A phenylalanine on one of the target's helices lay at the centre of the binding site, in a hydrophobic patch flanked by acidic side chains. The target was a type II toxin-antitoxin RelE/ParE family toxin from Sphingobacteriaceae (possibly a single domain of it), and the binder was a 125-residue nanobody, numbered sequentially. Nothing was measured: all structures and outcomes were computed.

Target sequence: MNHILRYSPDAETDLDEIDEYYTDISSSVVKNFFKEFFETIAFIEQDPKLFQVRYRGIRIAPMYRYPYGIHYIHNQNSITILRVLHTKRYFK

Starting nanobody: QVQLVESGGGSVQAGGSLRLSCAASGTIRSIALMGWFRQAPGKEREGVAALSLYIDSTYYADSVKGRFTVSLDNAKNTVYLQMNSLKPEDTALYYCAAFPSSTSGPLDEEYAAYWGQGTQVTVSA

Folding the sequences together gives this model.
Amino acid sequence: MNHILRYSPDAETDLDEIDEYYTDISSSVVKNFFKEFFETIAFIEQDPKLFQVRYRGIRIAPMYRYPYGIHYIHNQNSITILRVLHTKRYFK
Amino acid sequence: QVQLVESGGGSVQAGGSLRLSCAASGTIRSIALMGWFRQAPGKEREGVAALSLYIDSTYYADSVKGRFTVSLDNAKNTVYLQMNSLKPEDTALYYCAAFPSSTSGPLDEEYAAYWGQGTQVTVSA
Repeated sequence: MNHILRYSPDAETDLDEIDEYYTDISSSVVKNFFKEFFETIAFIEQDPKLFQVRYRGIRIAPMYRYPYGIHYIHNQNSITILRVLHTKRYFK
Repeated sequence: QVQLVESGGGSVQAGGSLRLSCAASGTIRSIALMGWFRQAPGKEREGVAALSLYIDSTYYADSVKGRFTVSLDNAKNTVYLQMNSLKPEDTALYYCAAFPSSTSGPLDEEYAAYWGQGTQVTVSA
């Protein structure tokens, strides 16, 4: 089943900040981060309920190689990415 | 928010070639896939070709396979559509589109989040 995927303004800001952070370190690191980010998005799309609800109806899909989680909600055939946060910032 | 600007359209005789460009700007890291759609007069808009920005995957409509090639210039955040062996039936307004997901209908406009203004391609017999 295909889902309509959207990003909140906060998630867009999170992605811009992550991009800037890793680009200052290495162009290969930023490329690998976003490759894994979209692989994690694909896992969410394949089974939006795989990750349990953690707070306020929000689910967190953890990334494997990077200490970040993708905070999202799933409603019918839509997925909204709310935040992309470092694990130390999860409930802020 | 993502902005898309197409260029490269024009008129060409059948058998000719054109190369379209689509430059992306804004929050480009929210985009997983970019692609091309076209709308001929009196017809519904249809998917033509797309590529994933982070996974080595490309997608083509059957009507253009072997004739059109989609490619990416990462340094410029620009996707190209090389159109060879053009036919009069390729005449259409060509749109660039960007998708937040590479797995949800890469040639289905329902899943596109951002659109360019379009560039006209006209192929004369």

Initially, the nanobody's CDR1 lay against target Tyr7, Glu12, Asp19, Phe34 and Phe38. CDR2 also met both phenylalanines, while CDR3 ran along the target's N-terminal segment and hydrogen-bonded to Glu45. All mutations were in the nanobody, each variant being built on and compared with the best design so far, the parent sequence.

The first variant combined T27Q, R29L and Y111H. Thr27 had rested on target Glu12, Arg29 had lain against Phe34 and formed a salt bridge with Asp19, and Tyr111 had covered Asn2, His3 and Ile4. For predicted binding, the combination was harmful. Gln27 still met Glu12, whose hydrogen bond to nanobody Gln1 gave way to one with Ser30. Leu29 added contacts with target Leu15 and Asp16 but could not pair with Asp19, and His111 reached only Asn2. Either loss may have mattered.

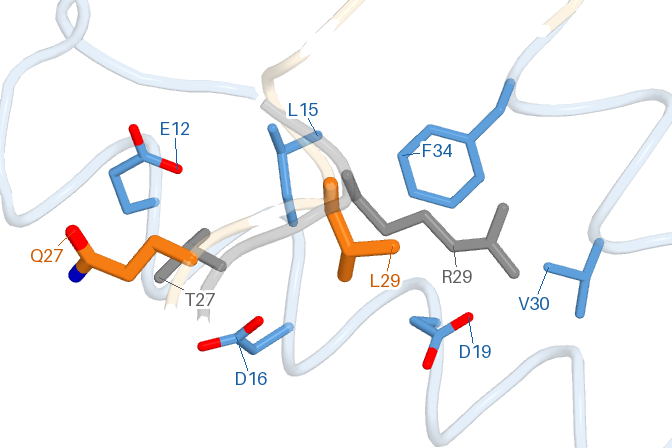
R29L and T27Q near target Glu12, Asp19 and Phe34, with old side chains gray, new ones orange and target residues blue. Throughout, dashed lines are the polar contacts of just the one model drawn; the text follows the consensus of the predictions, so the two can differ.

R29W, S104G and Y111D changed the same arginine and tyrosine, along with a serine that touched target Asn2 and hydrogen-bonded to Glu45. They were predicted to weaken binding greatly. No reliable complex emerged, leaving the individual effects unresolved.

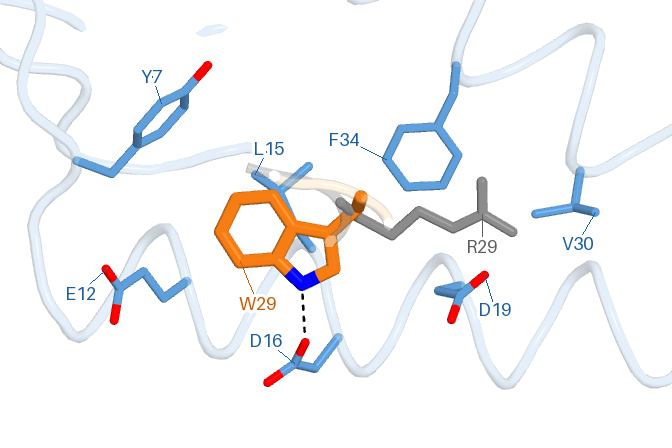
R29W near target Leu15, Asp19 and Phe34.

S101N, E110K and Y114W replaced residues that had, respectively, hydrogen-bonded to target Glu45, leaned on Ile4 and hydrogen-bonded to Glu12. The modelled result was a binder equivalent to the parent sequence, which was retained. Asn101 kept the Glu45 bond and Lys110 the Ile4 contact, whereas Trp114 made no lasting contact, suggesting that the tyrosine's bond was dispensable.

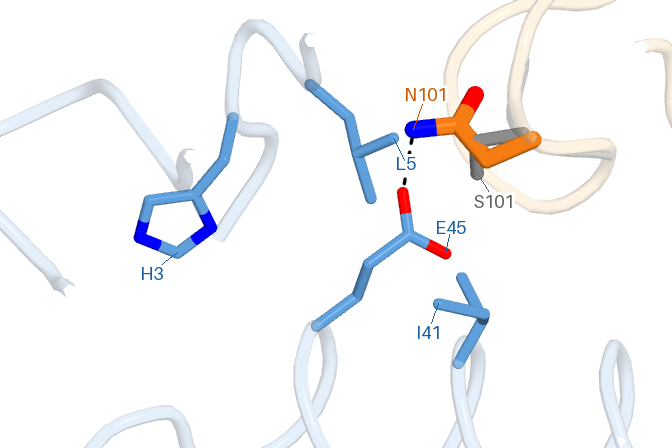
S101N near target Ile41 and Glu45.

A32K altered the alanine that sat against target Phe38. This variant was expected to be a far worse binder than the parent sequence. It could not be placed with confidence, probably because a long, charged side chain did not fit where a methyl group had met the ring.

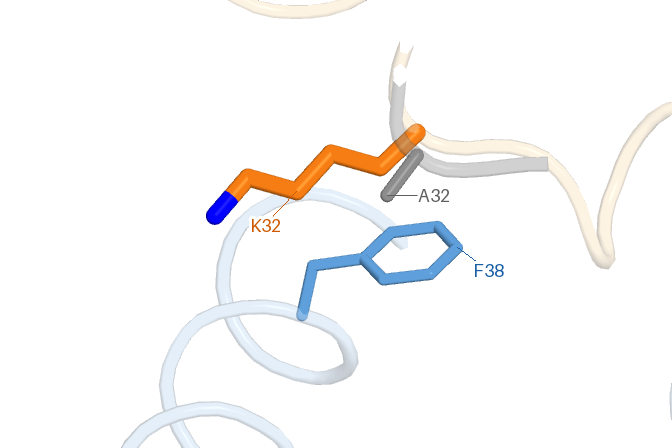
A32K beside target Phe38.

S30G removed a side chain that rested on target Tyr7. The computed outcome was negative for binding. Gly30 only grazed Tyr7, Leu15 and Phe38, so lost packing and a more flexible loop were plausible causes.

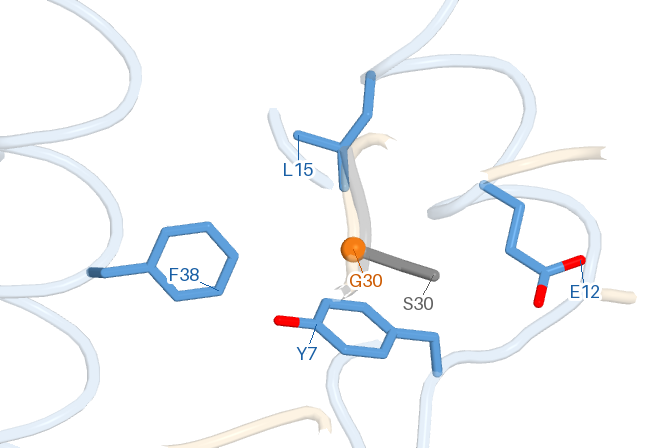
S30G near target Tyr7, Leu15 and Phe38.

T103D, S104A and Y114F removed three hydroxyls, the first two bonded to target Glu45 and the last to Glu12. The variant was predicted to bind more loosely. All three bonds disappeared: Asp103 just brushed target Ala42, Ala104 kept only Asn2, and Phe114 had no stable contact. Replacing donors near Glu45 with a like charge and a methyl group was the likeliest cause.

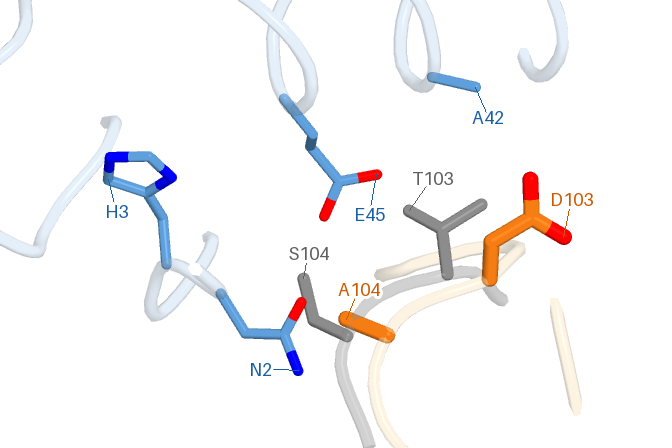
S104A and T103D near target Asn2, Ala42 and Glu45.

R29Y, S30D and S104R changed the residues contacting target Asp19 and Phe34, Tyr7, and Asn2 and Glu45, respectively. In the model, they were severely harmful to binding. No dependable pose was found; CDR1 had lost a positive charge and gained a negative one beside an acidic helix, which may have contributed.

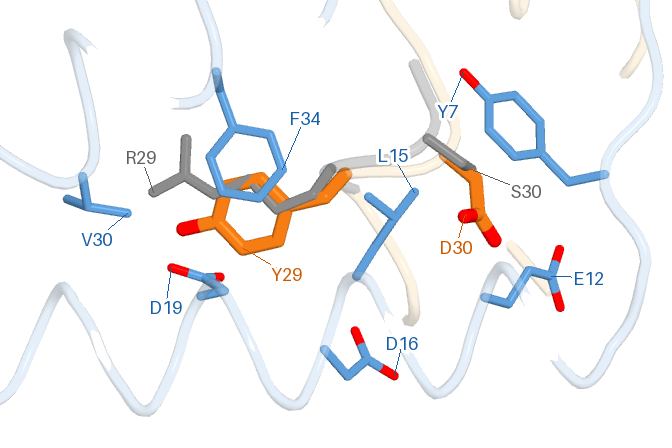
R29Y and S30D, laid onto the parent's pose, near target Tyr7, Glu12 and Asp19.

S57N changed a CDR2 serine with no persistent target contact. It was predicted to strengthen binding and entered the parent sequence. Asn57 also stayed clear of the target, so the contacts did not explain the gain.

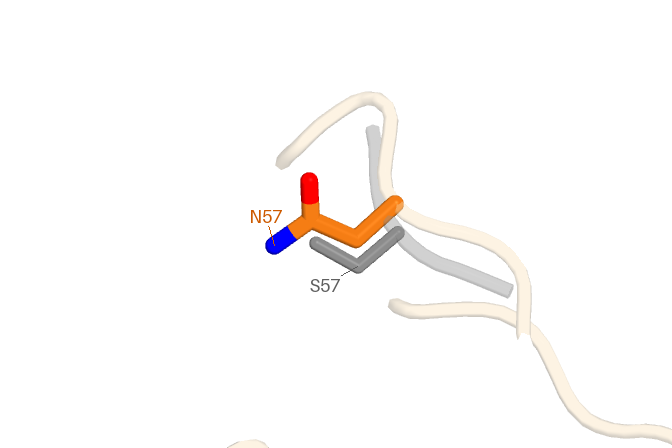
S57N, with no target residue close enough to be drawn.

A32L enlarged the alanine facing target Phe38. Relative to the parent sequence, it made a much poorer predicted binder. Leu32 still met the ring, but nanobody Tyr54, Ser104 and Tyr111 lost contacts with target Lys35, Glu45 and His3, respectively. The extra bulk probably displaced the neighbouring loops, hydrophobic though it was.

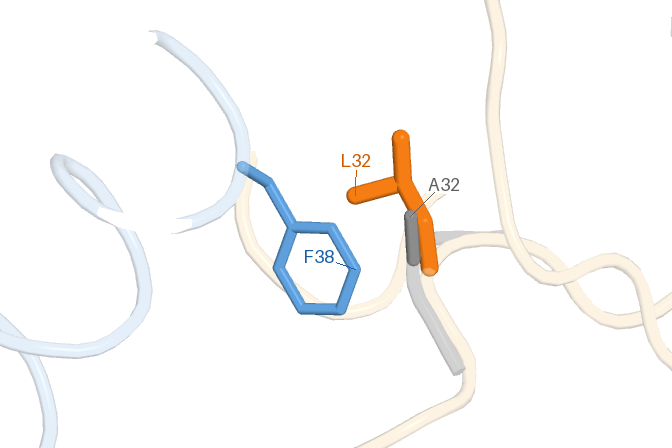
A32L beside target Phe38.

R29G, Y54F and S101D altered the arginine paired with target Asp19, the tyrosine lying on Phe34, Lys35 and Phe38, and a serine bonded to Glu45. The variant was modelled as a far worse binder than the parent sequence. It had no trustworthy pose. Losing the salt bridge and placing an acid beside Glu45 could both have hurt, and the effect of Y54F could not be separated.

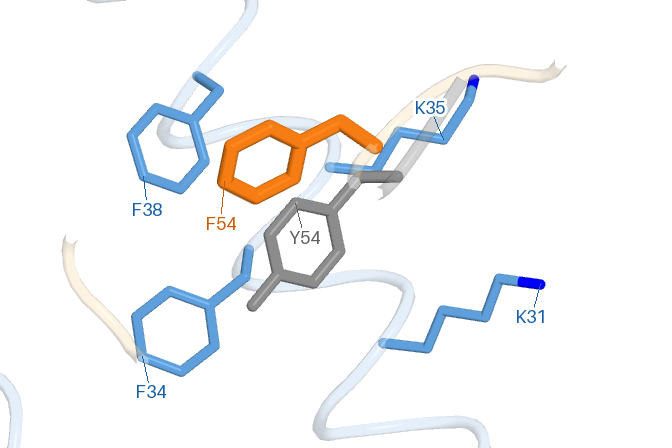
Y54F, laid onto the parent's pose, near target Phe34, Lys35 and Phe38.

A32L and S101Y together enlarged two small residues that touched target Phe38 and Glu45, respectively. The computed outcome was strongly negative, with no well-defined complex. Because A32L alone had been very damaging, little could be inferred about Tyr101.

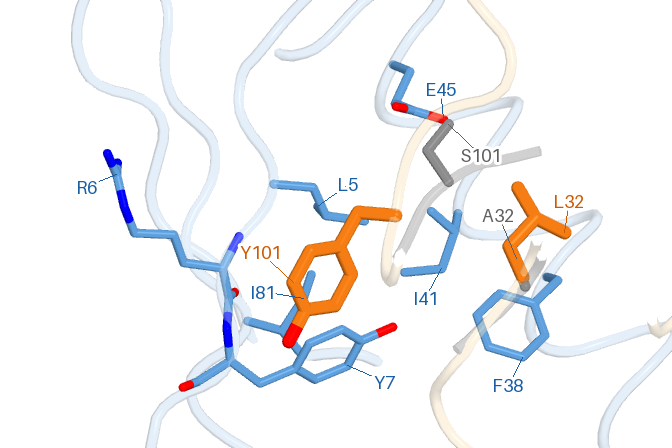
S101Y and A32L, laid onto the parent's pose, near target Phe38, Ile41 and Glu45.

P100L, S102P and E110K changed three CDR3 residues: Pro100 had rested on target Leu5 and Tyr7, Ser102 had lacked a stable contact, and Glu110 had by then only skimmed Ile4. The variant was expected to bind more tightly and became the parent sequence. Leu100 kept both contacts, Lys110 made none consistently, and Pro102 settled against target Phe38, Ile41 and Ala42. Nanobody Thr103 also reached Ala42, although Ser104 lost its Glu45 bond and Tyr111 left His3. The proline's new hydrophobic packing was a plausible, though not isolated, source of the gain.

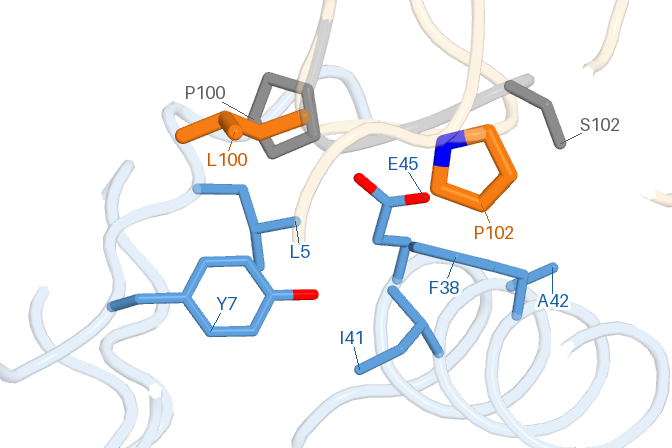
P100L and S102P near target Leu5, Tyr7, Phe38, Ile41 and Ala42.

T103S trimmed a threonine that touched target Ala42 and hydrogen-bonded to Glu45. For predicted binding it was inconsequential, and it was not adopted. Ser103 kept the bond but left Ala42, suggesting that the methyl group contributed little.

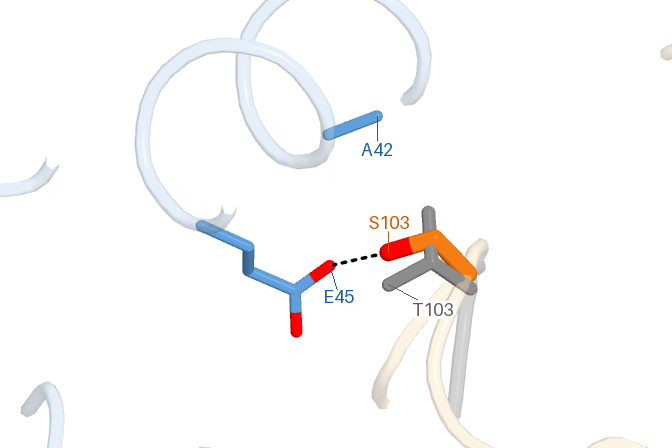
T103S near target Ala42 and Glu45.

I31L reshaped a side chain in marginal contact with target Phe38. It was predicted to leave binding essentially unchanged, and the isoleucine stayed. Leu31 was equally peripheral, which probably explained the tolerance.

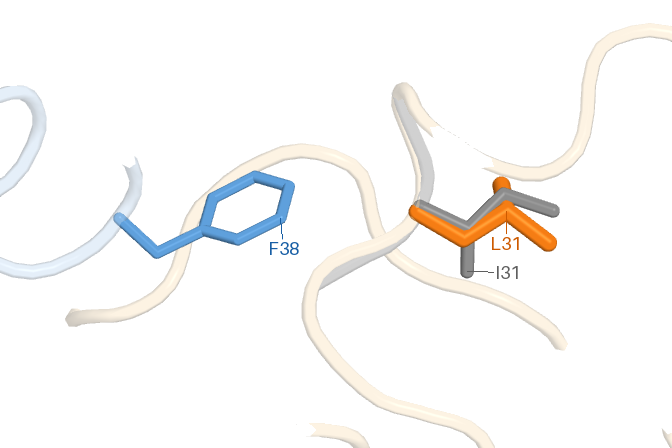
I31L near target Phe38.

Y54E replaced the ring lying on target Phe34, Lys35 and Phe38. It made the nanobody a much poorer binder in the model, with no credible pose. Despite the nearby lysine, a carboxylate was apparently no substitute for aromatic packing on the two phenylalanines.

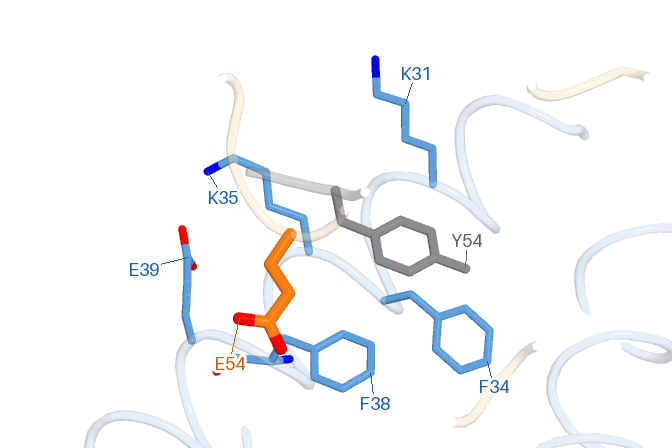
Y54E, laid onto the parent's pose, near target Phe34, Lys35 and Phe38.

R29T and P102D replaced the arginine on target Asp19 and Phe34 and the proline on Phe38, Ile41 and Ala42. The variant was a worse predicted binder than the parent sequence. Thr29 touched Leu15, Asp19 and Phe34 and hydrogen-bonded to Asp16, and nanobody Ser104 regained Glu45, but Asp102 disengaged. The new bonds apparently could not offset the missing salt bridge and proline packing.

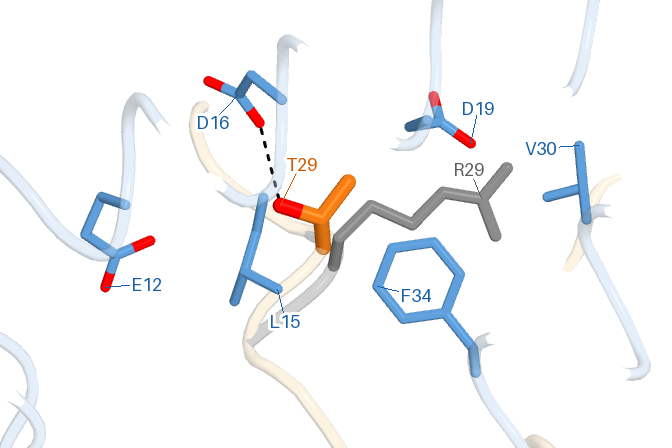
R29T near target Asp16, Asp19 and Phe34.

A32E, L100P and P102L changed residues contacting target Phe38, Leu5 and Tyr7, and Phe38, Ile41 and Ala42, respectively. The computed outcome was negative for binding. Glu32 remained against Phe38 and nanobody Gln1 bonded to Glu12, but Pro100 held only Leu5 and Leu102 made no lasting contact. Position 102 thus seemed to need proline's shape beyond mere hydrophobicity, though the charge at 32 may also have hurt.

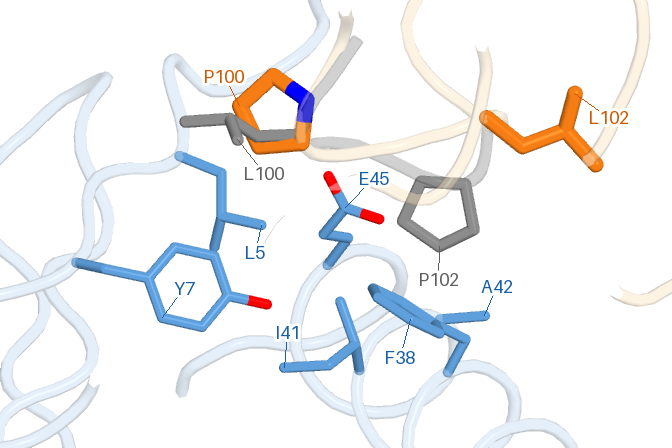
L100P and P102L near target Leu5, Tyr7, Phe38 and Ile41.

R29F alone replaced the arginine that paired with target Asp19 and lay on Phe34. The variant was expected to bind more loosely. Phe29 met Leu15, Asp16 and Phe34 but not Asp19. In CDR3, Ser104 gained target His3 and Glu45 and the Gly105 backbone bonded to Asn2, while Thr103 left Ala42. This single mutation gave the clearest indication that hydrophobic contact could not replace the salt bridge.

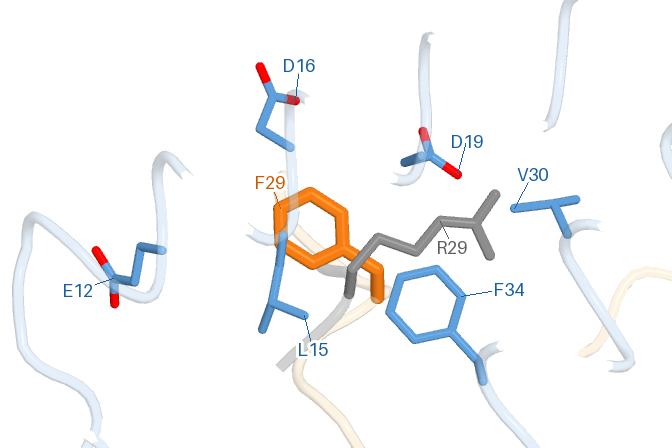
R29F near target Leu15, Asp16, Asp19 and Phe34.

I31V and S52R changed a residue that grazed target Phe38 and one with no sustained contact. For predicted binding the pair was beneficial, and both were kept. Val31 remained marginal and Arg52 did not engage the target. However, nanobody Tyr54 gained target Lys31, Ile55 gained Lys35 and the Gln1 backbone bonded to Glu12, while Leu100 left Leu5 and Tyr111 left Ile4. The benefit may therefore have come indirectly, from a reseating of CDR2.

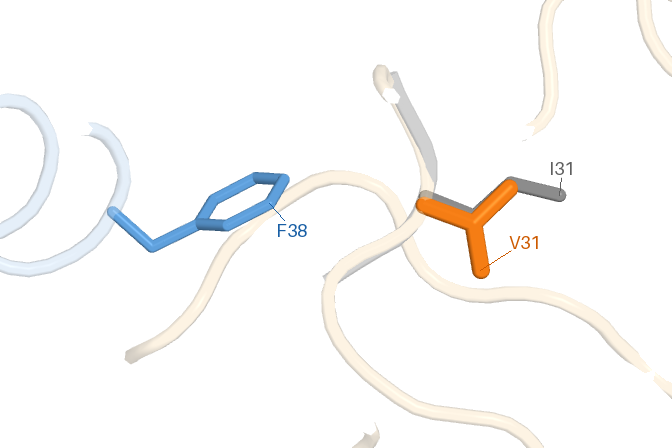
I31V near target Phe38.

This variant was the best overall. Carrying I31V, S52R, S57N, P100L, S102P and E110K, it had a confidently modelled interface and was predicted to bind far better than the starting nanobody.

Final nanobody: QVQLVESGGGSVQAGGSLRLSCAASGTIRSVALMGWFRQAPGKEREGVAALRLYIDNTYYADSVKGRFTVSLDNAKNTVYLQMNSLKPEDTALYYCAAFLSPTSGPLDEKYAAYWGQGTQVTVSA

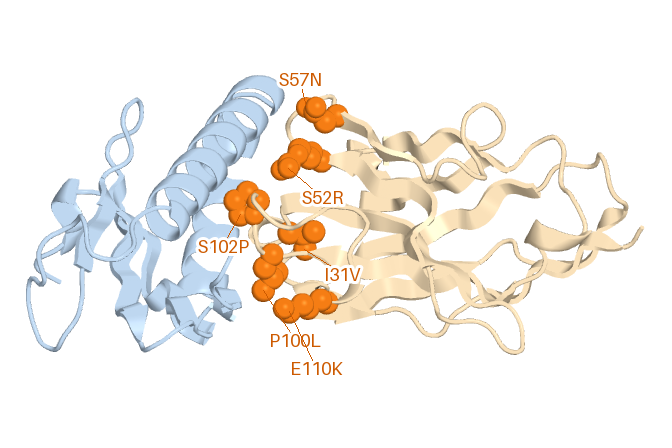
The final complex, with the target pale blue, the nanobody pale orange and side chains that differ from the start as orange spheres.

Overall, the predictions favored close hydrophobic packing around target Phe34 and Phe38, supplied by a small alanine at nanobody position 32, an aromatic tyrosine at 54 and a proline at 102 that also covered Ile41 and Ala42. At the acidic edges, they favored Arg29 against target Asp19 and small, neutral hydrogen-bond donors at 101 and 103 against Glu45. Target Tyr7 was met by Ser30 and Leu100, while nanobody position 31 tolerated the aliphatic residues tried. They disfavored bulk at 32, glycine at 30, loss of the arginine at 29 and a carboxylate at 54, as well as acids near target Glu45, although these were tested only in combination.